Design review of a minibinder against a DUF302 domain-containing protein

The binder covers a surface where strands with exposed valine and leucine side chains lie between helices rich in charged and polar residues. The target is a DUF302 domain-containing protein from the PVC group, and the sequence shown may be one domain of it.

Target sequence: MLYVRESSNSFGQVCKKLHEAAAENKFGVLGVHDLKDKMQSKGVAFDHECRVFDVCNPGKAKTVLESDMSVSTALPCRISVYEEYGTVKVATLKPTDVLALFQRPDLEPVAREVEDAMVRMIDAACNA

Starting binder, 87 residues: SSEVLKYVAYKLYDHGLFPDDESADDIIDKLLDVLEENEGKSFKEIAKAILEVFPEVKKYMSDGALASYLDDLFEIGENYVKNYLNQ

In silico complex, binder last:
Amino acid sequence: MLYVRESSNSFGQVCKKLHEAAAENKFGVLGVHDLKDKMQSKGVAFDHECRVFDVCNPGKAKTVLESDMSVSTALPCRISVYEEYGTVKVATLKPTDVLALFQRPDLEPVAREVEDAMVRMIDAACNA
Amino acid sequence: SSEVLKYVAYKLYDHGLFPDDESADDIIDKLLDVLEENEGKSFKEIAKAILEVFPEVKKYMSDGALASYLDDLFEIGENYVKNYLNQ
């Protein structure tokens, strides 16, 4: 279900490296959500960094949507960078598992390609 | 409003999109200048102004994505200022 890595890099370093890795793997960052800041600014106490990245490869998105528009409910892909137990973690829902919910086995190869790229991006963000 | 602009500039810098060949202070000062010069404009216009000063950021975020992030950052910054004043 999840692909999860831990990193000894700082939260800021992991986020910076994730941007670099996304560009190298032809993924655009469509959105960034600073959940700690959002909660704190609204008076909800929360002390752990959590930044959610919406990422998209437009060509892959086009391929999937031309086959089944309902898959838009699972797009864009999300990568979460967060602090937990004194470490920084990076996680995503595996595209192959998410796509399986739509019962479209013909789209599994595209989901695999996206998943392999996201694993490379997460590994690059987490490596020293 | 000045405190909101400072929050937005620091958060943009902290995001890590900007070149490492300039000091943090220089980048934050440039971001503050752009934000001050474009105060009152749409977030899309502000995003375009930032990308004119820092064109390398286009590699990582489109002007549309940056505009959406700015919208969030301004809302967060305004809520911080409002909540601080209510304490």
């Amino acid at each position: 279900m999840l692909y999860v890595r831990e990193s000894s890099n700082s939260f800021g370093q992991v986020c910076k490296k994730l941007h670099e890795a996304a560009a190298e793997n032809k993924f655009g960052v469509l959105g960034v959500h600073d959940l700690k800041d959002k909660m704190q600014s609204k008076g909800v106490a929360f002390d752990h960094e959590c930044r959610v990245f919406d990422v998209c490869n437009p060509g892959k998105a086009k391929t999937v949507l031309e086959s089944d528009m309902s898959v838009s409910t699972a797009l864009p892909c999300r990568i979460s960078v967060y602090e937990e137990y004194g470490t920084v973690k990076v996680a995503t829902l595996k595209p192959t598992d998410v796509l399986a919910l739509f019962q479209r086995p013909d789209l599994e190869p595209v989901a695999r390609e996206v998943e392999d790229a996201m694993v490379r991006m997460i590994d690059a963000a987490c490596n020293a | 409003s000045s405190e909101v602009l400072k929050y937005v500039a620091y958060k943009l810098y902290d995001h890590g999109l900007f070149p490492d060949d300039e000091s943090a202070d220089d980048i934050i000062d440039k971001l503050l200048d752009v934000l001050e010069e474009n105060e009152g404009k749409s977030f899309k216009e502000i995003a375009k102004a930032i990308l004119e000063v820092f064109p390398e950021v286009k590699k990582y975020m489109s002007d549309g994505a940056l505009a959406s992030y700015l919208d969030d950052l301004f809302e967060i910054g305004e809520n911080y200022v409002k909540n601080y004043l209510n304490q």

All structures and effects described here come from computation, and none is measured. Each step mutates the incumbent, the best binder so far. At the start, the binder meets the target through helix 1, the loop after it, and the stretch from helix 4 through helix 5.

The first step, Ile76 to Asn in helix 5, gives a poorer predicted binder. The isoleucine rests against the target's Asp37, Lys38 and Ser41, and the variant cannot be placed reliably. In this background, the nonpolar contact may help seat the helix.

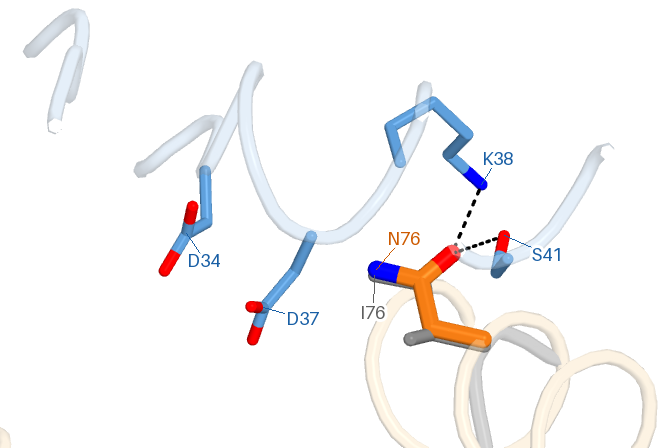
Ile76 to Asn, with the old side chain gray, the new one orange, and target Asp34, Asp37, Lys38 and Ser41 blue. The close-ups each come from a single predicted structure, whose polar contacts are dashed; the text goes by what most predictions agree on, which may be fewer bonds.

Lys11 to Leu, in helix 1, is expected to reduce affinity sharply. The lysine forms a salt bridge with target Asp37, though it also lies near the like charge of target Arg51. No dependable complex emerges with leucine, which suggests that the charge pairing outweighs the repulsion.

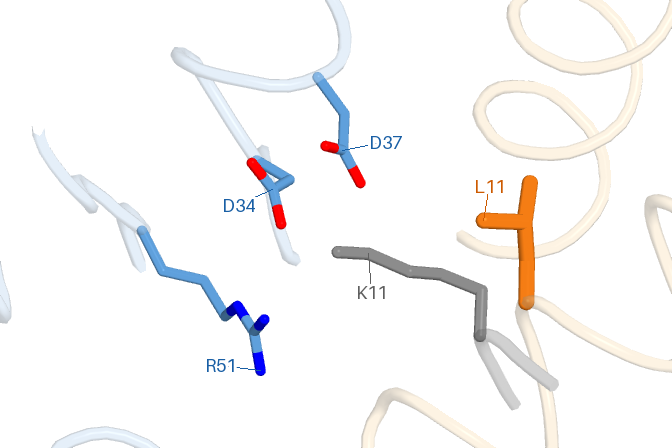
Lys11 to Leu beside target Asp34, Asp37 and Arg51.

Lys11 to Glu, Gly16 to Asp, Tyr60 to Lys and Tyr69 to Ser are together predicted to be strongly deleterious. In the incumbent, Tyr60 covers target His19, Glu20 and Ala23, while Tyr69 touches target Val32 and hydrogen-bonds to target Asp34. Losing both rings could matter, as could facing target Asp37 with an acid, but the variant's placement is too uncertain to tell.

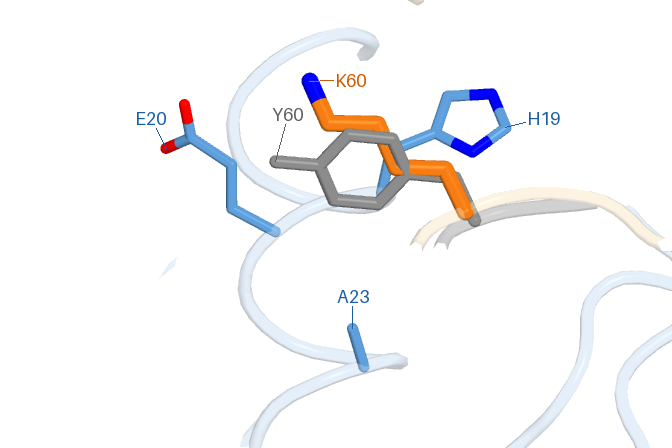
Tyr60 to Lys, laid onto the earlier design's pose, with target His19, Glu20 and Ala23.

The next step combines Tyr7 to His, Gly16 to Tyr, Lys59 to Ile and Asn79 to Tyr, and is expected to hurt. Beforehand, Tyr7 hydrogen-bonds to target Asp37, Gly16 grazes target Lys16, and Lys59 and Asn79 lean on target Ala23 and Ser41 respectively. Without a trustworthy model of the new complex, no single mutation can be blamed.

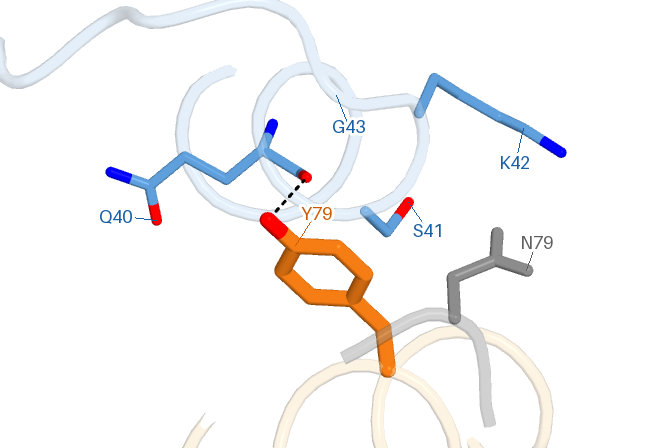
Asn79 to Tyr near target Gln40, Ser41, Lys42 and Gly43.

Tyr60 to Phe, in helix 4, is predicted to be neutral and is not kept. The ring still lies against target His19 and Glu20, although contact with target Ala23 drops away. The hydroxyl appears dispensable.

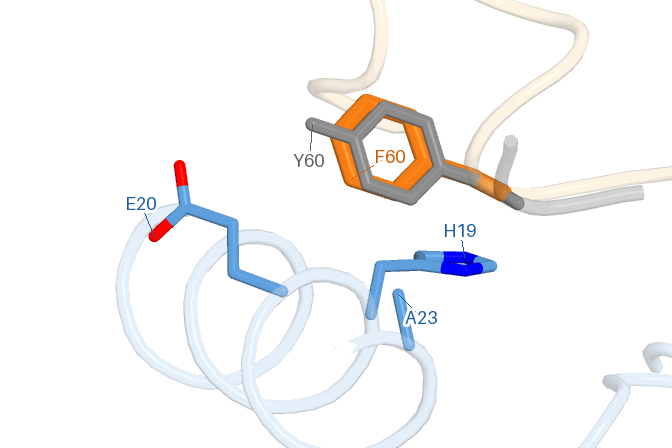
Tyr60 to Phe with target His19, Glu20 and Ala23.

Asp20 to Val leaves predicted affinity about the same, so the incumbent stays. The binder's loop aspartate forms a salt bridge with target Lys16, which valine only brushes. This pair seems to add little, as is common when water competes for surface charges.

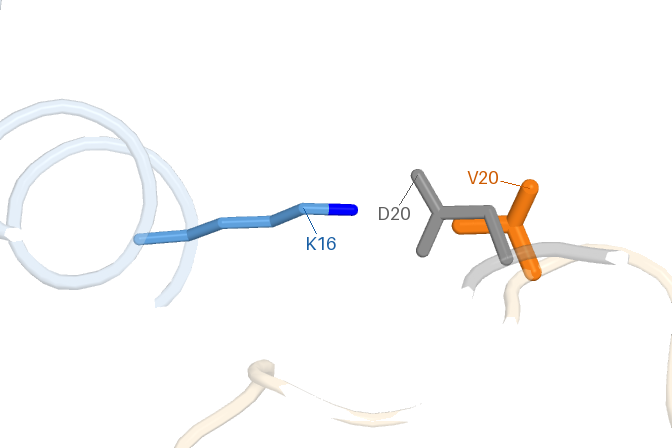
Asp20 to Val next to target Lys16.

His15 to Leu, in helix 1, makes a far better predicted binder and becomes the incumbent. The histidine hydrogen-bonds to target His19 and presses against it and target Val32 and Arg51, whereas leucine makes only glancing contacts. Elsewhere, salt bridges form from Lys11 to target Asp34 and from Glu75 to target Lys42, while the one from Asp20 is lost. Leucine's own contacts do not explain the gain. Removing a polar ring here may let the whole binder settle more favorably.

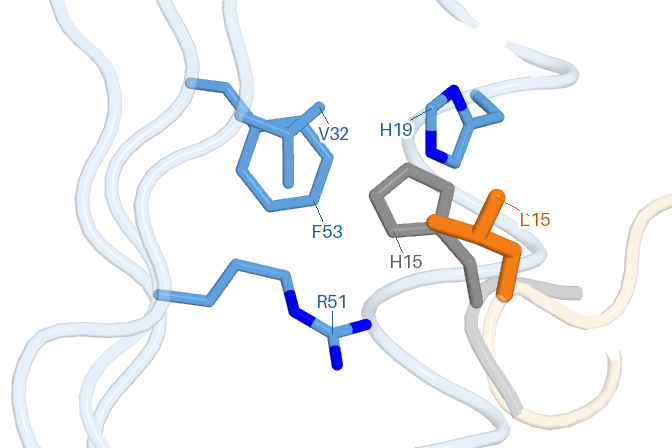
His15 to Leu among target His19, Val32, Arg51 and Phe53.

Tyr7 to Asp, Leu15 to Phe, Lys59 to Phe and Tyr60 to Ile are jointly expected to hurt badly. The variant finds no convincing position on the target. Possible causes include an acid replacing the hydrogen-bond partner of target Asp37, a bulky ring at position 15, and loss of the ring covering target His19 and Glu20.

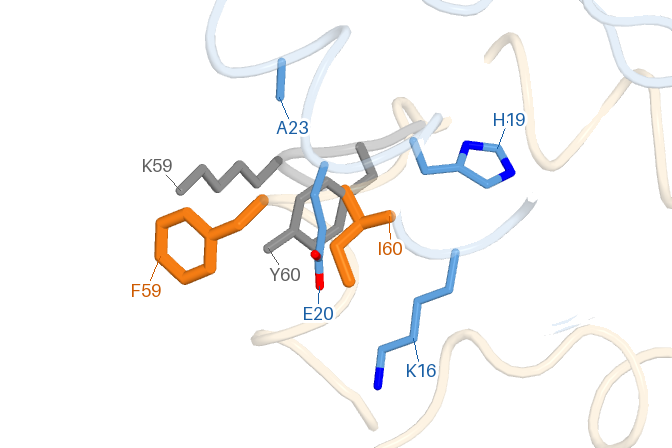
Tyr60 to Ile and Lys59 to Phe with target Lys16, His19, Glu20 and Ala23.

With Leu17 to Ile, Asp20 to Thr, Leu73 to Phe and Asn79 to Asp, the design is a much poorer predicted binder. In the incumbent, Leu17 touches target His19, Asn79 touches target Ser41, Leu73 scarcely reaches target Asp34, and Asp20 has no stable partner. The new interface is unresolved, and these modest contacts do not identify the cause.

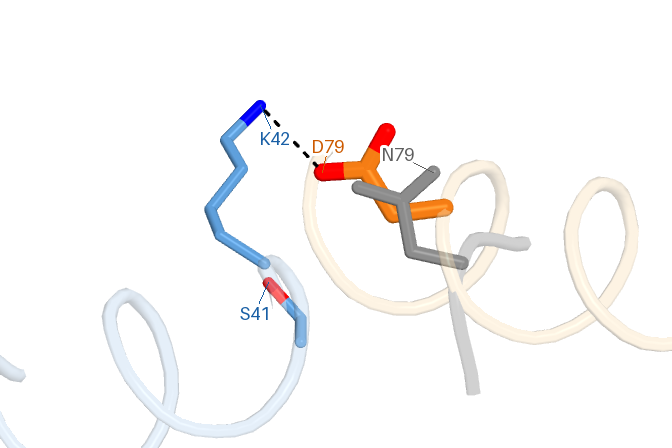
Asn79 to Asp beside target Ser41 and Lys42.

Ala65 to Leu, in helix 5, is predicted to be highly deleterious. Alanine sits against target Leu30, and leucine spreads onto target Val29 and Gly31 as well. However, both recently gained salt bridges disappear, and binder Met61 leaves target His19. The larger side chain probably acts as a wedge, adding local contact while disturbing the wider fit.

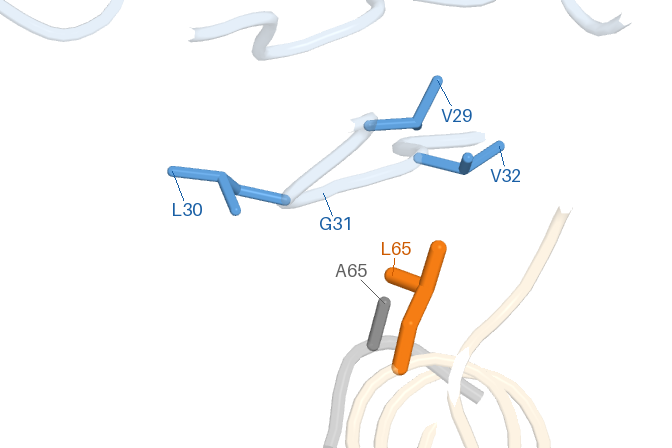
Ala65 to Leu with target Val29, Leu30, Gly31 and Val32.

Glu75 to Asp and Asn83 to Leu, both in helix 5, are expected to enhance affinity and are carried forward. The shorter acid keeps the salt bridge to target Lys42. Position 83 trades a hydrogen bond to the backbone of target Ser41 for packing against that residue. A nonpolar side chain may suit this edge, though neither mutation is tested alone.

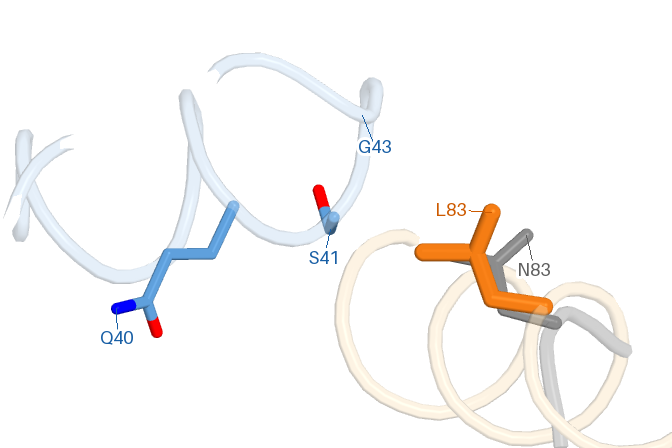
Asn83 to Leu near target Gln40, Ser41 and Gly43.

Leu17 to Ile, Asp75 to Asn, Ile76 to Asn and Glu78 to Arg are predicted to be beneficial as a set, and all four enter the incumbent. Asn76 hydrogen-bonds to target Asp37 and Ser41, Ile17 stays on target His19, and neither Asn75 nor Arg78 has a lasting target contact. Binder Leu15 and Met61 now close onto target Val32. The salt bridges to target Lys42 and Asp37 are lost, as is the Tyr69 hydrogen bond to target Asp34. Since Ile76 to Asn alone is expected to hurt the starting design, its value apparently depends on the surrounding sequence.

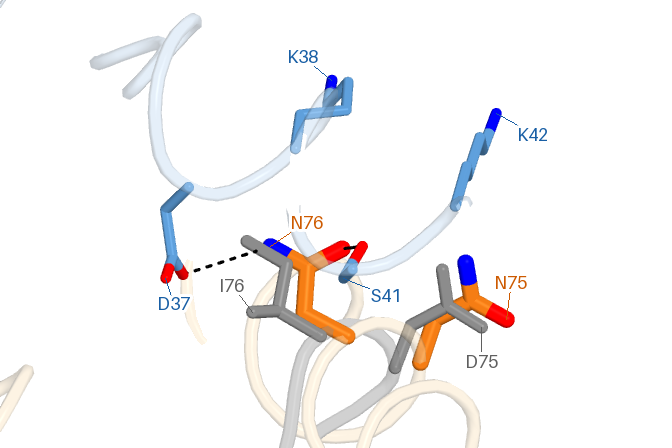
Ile76 to Asn and Asp75 to Asn with target Asp37, Lys38, Ser41 and Lys42.

A step combining Ile17 to Phe, Tyr69 to His, Asn79 to Asp and Tyr80 to Phe is expected to reduce affinity greatly. Tyr80 hydrogen-bonds to both the side chain and backbone of target Asp37, which phenylalanine cannot do, and histidine at 69 would offer target Val32 a smaller, more polar ring. Either could contribute, but there is no reliable structure to check.

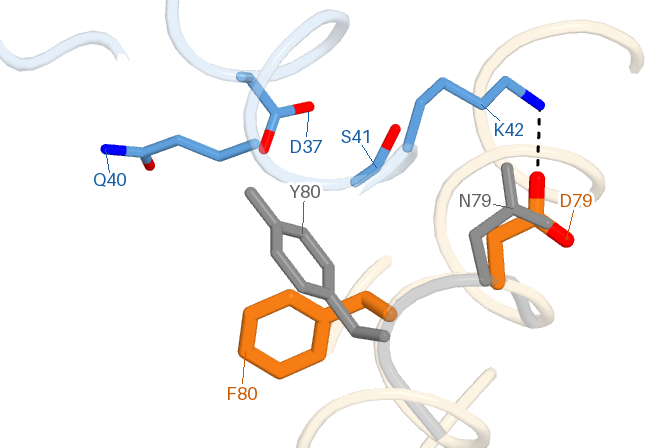
Tyr80 to Phe and Asn79 to Asp beside target Asp37, Gln40, Ser41 and Lys42.

Tyr60 to Met with Asn76 to Phe yields a far poorer predicted binder. Methionine still touches target His19 and Glu20, while phenylalanine replaces the hydrogen bonds to target Asp37 and Ser41 with packing. Tyr7 also loses target Asp37, and Lys11 switches to that residue from target Asp34. Disruption of this polar network is a plausible cause, though the lost ring at 60 may share the blame.

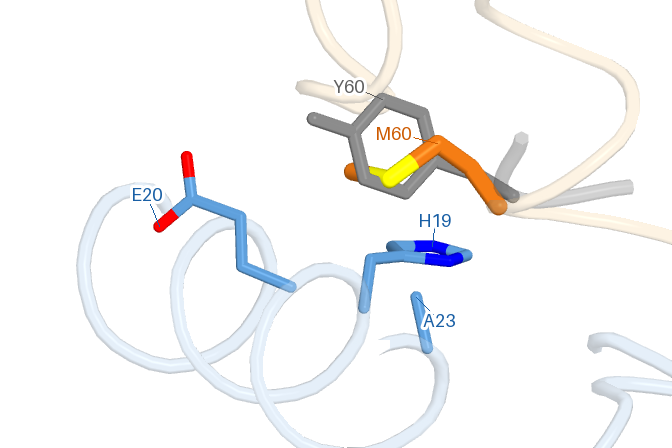
Tyr60 to Met with target His19, Glu20 and Ala23.

Tyr7 to His, on its own, is expected to make little difference and is not adopted. Histidine preserves the hydrogen bond to target Asp37 without tyrosine's packing, and a few contacts shift elsewhere. The ability to donate that bond may count for more than ring size.

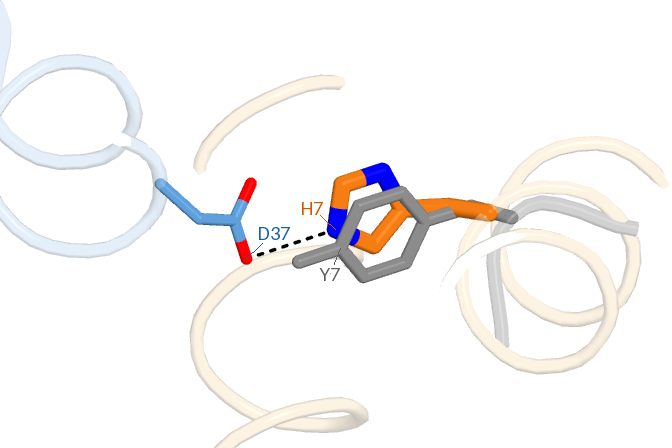
Tyr7 to His next to target Asp37.

Asp21 to Glu, Asn75 to Glu, Asn76 to Leu and Asn79 to Asp are collectively predicted to be deleterious. Glu21 has no steady partner, but Glu75 and Asp79 both form salt bridges with target Lys42. Leu76 lies against target Asp37 and Lys38 without hydrogen bonds, and again Tyr7 loses target Asp37 while Lys11 leaves target Asp34. The added charge pairs seem unable to compensate.

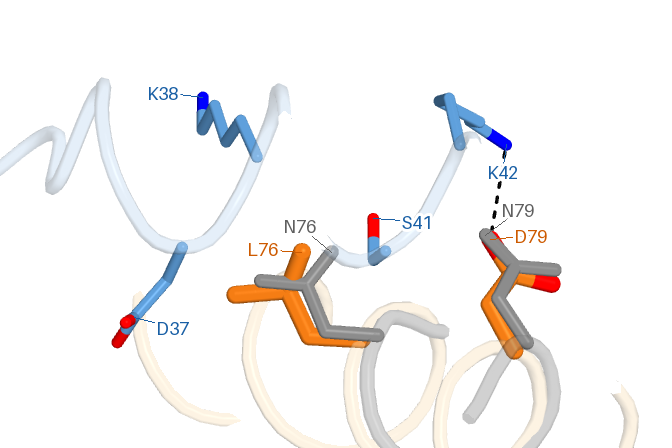
Asn76 to Leu and Asn79 to Asp with target Asp37, Lys38, Ser41 and Lys42.

Tyr7 to Ser, Lys11 to Met, Asp14 to Gln and Leu15 to Gly, all in helix 1, are expected to hurt severely. They remove the charges that pair Lys11 with target Asp34 and Asp14 with target Arg51, shorten the side chain reaching target Asp37, and take the leucine off target Val32. Glycine may also destabilize the helix. The binding mode becomes uncertain, and these effects cannot be separated.

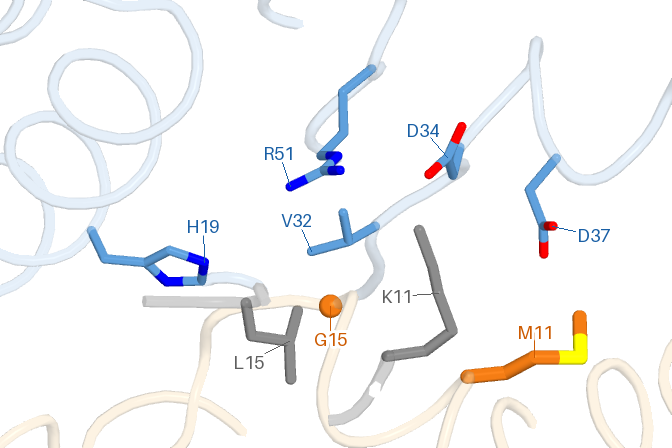
Leu15 to Gly and Lys11 to Met among target His19, Val32, Asp34, Asp37 and Arg51.

Leu15 to Gln, Ile17 to Leu, Leu51 to Lys and Asn76 to Ile produce a poorer predicted binder. Glutamine recreates the original histidine's contacts, including the hydrogen bond to target His19. Leu17 still touches that residue, and binder Lys51 makes no consistent target contact. Ile76 gives up the asparagine's hydrogen bonds, and Lys11 again moves from target Asp34 to Asp37. This partial return to the starting arrangement may explain the decline.

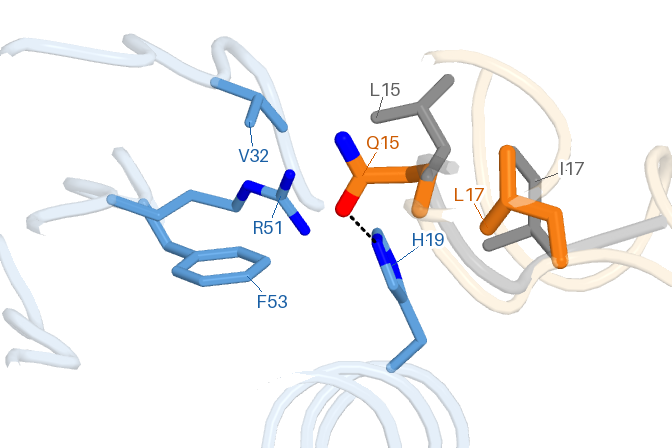
Leu15 to Gln and Ile17 to Leu with target His19, Val32, Arg51 and Phe53.

The best design overall comes from the twelfth step and is a far better predicted binder than the start, with a confidently modelled interface. Its net mutations are His15 to Leu, Leu17 to Ile, Glu75 to Asn, Ile76 to Asn, Glu78 to Arg and Asn83 to Leu.

Final binder: SSEVLKYVAYKLYDLGIFPDDESADDIIDKLLDVLEENEGKSFKEIAKAILEVFPEVKKYMSDGALASYLDDLFNNGRNYVKLYLNQ

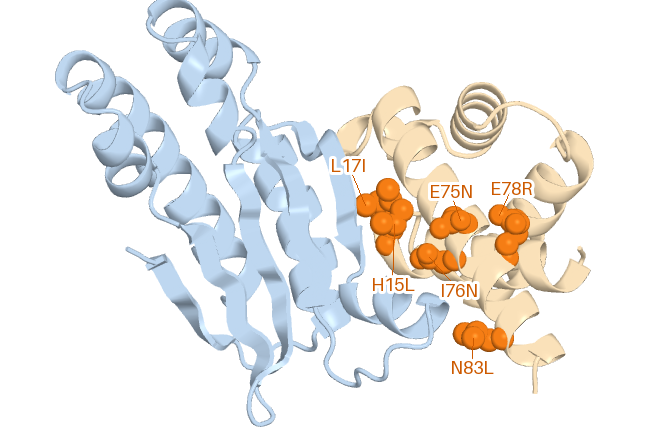
The final complex, with the target pale blue, the binder pale orange, and side chains that differ from the start as orange spheres.

The predictions favor a binder that covers target His19 and Val32 with nonpolar side chains. Leucine at binder position 15 has the clearest support, and Ile17, Met61, Tyr69 and a ring at 60, either tyrosine or phenylalanine, complete the patch. Position 65 is best kept small against target Leu30.

On the polar side, they favor Lys11 near target Asp34 and a hydrogen-bond donor at position 7 for target Asp37. In the final background, Asn76 and Tyr80 also bond to target Asp37 and Leu83 rests on target Ser41, although support for these comes from combined mutations. Binder Asp14 and Asp72 pair with target Arg51 and Lys38 respectively, but neither is tested alone.

The predictions argue against bulk at 65 and against removing the positive charge at 11. More tentatively, they disfavor a polar residue at 15 and a hydrophobic one at 76 once the asparagine's hydrogen bonds are established. Salt bridges to target Lys16 and Lys42 appear optional, and are not worth gaining at the expense of the fit around target Val32, Asp34 and Asp37.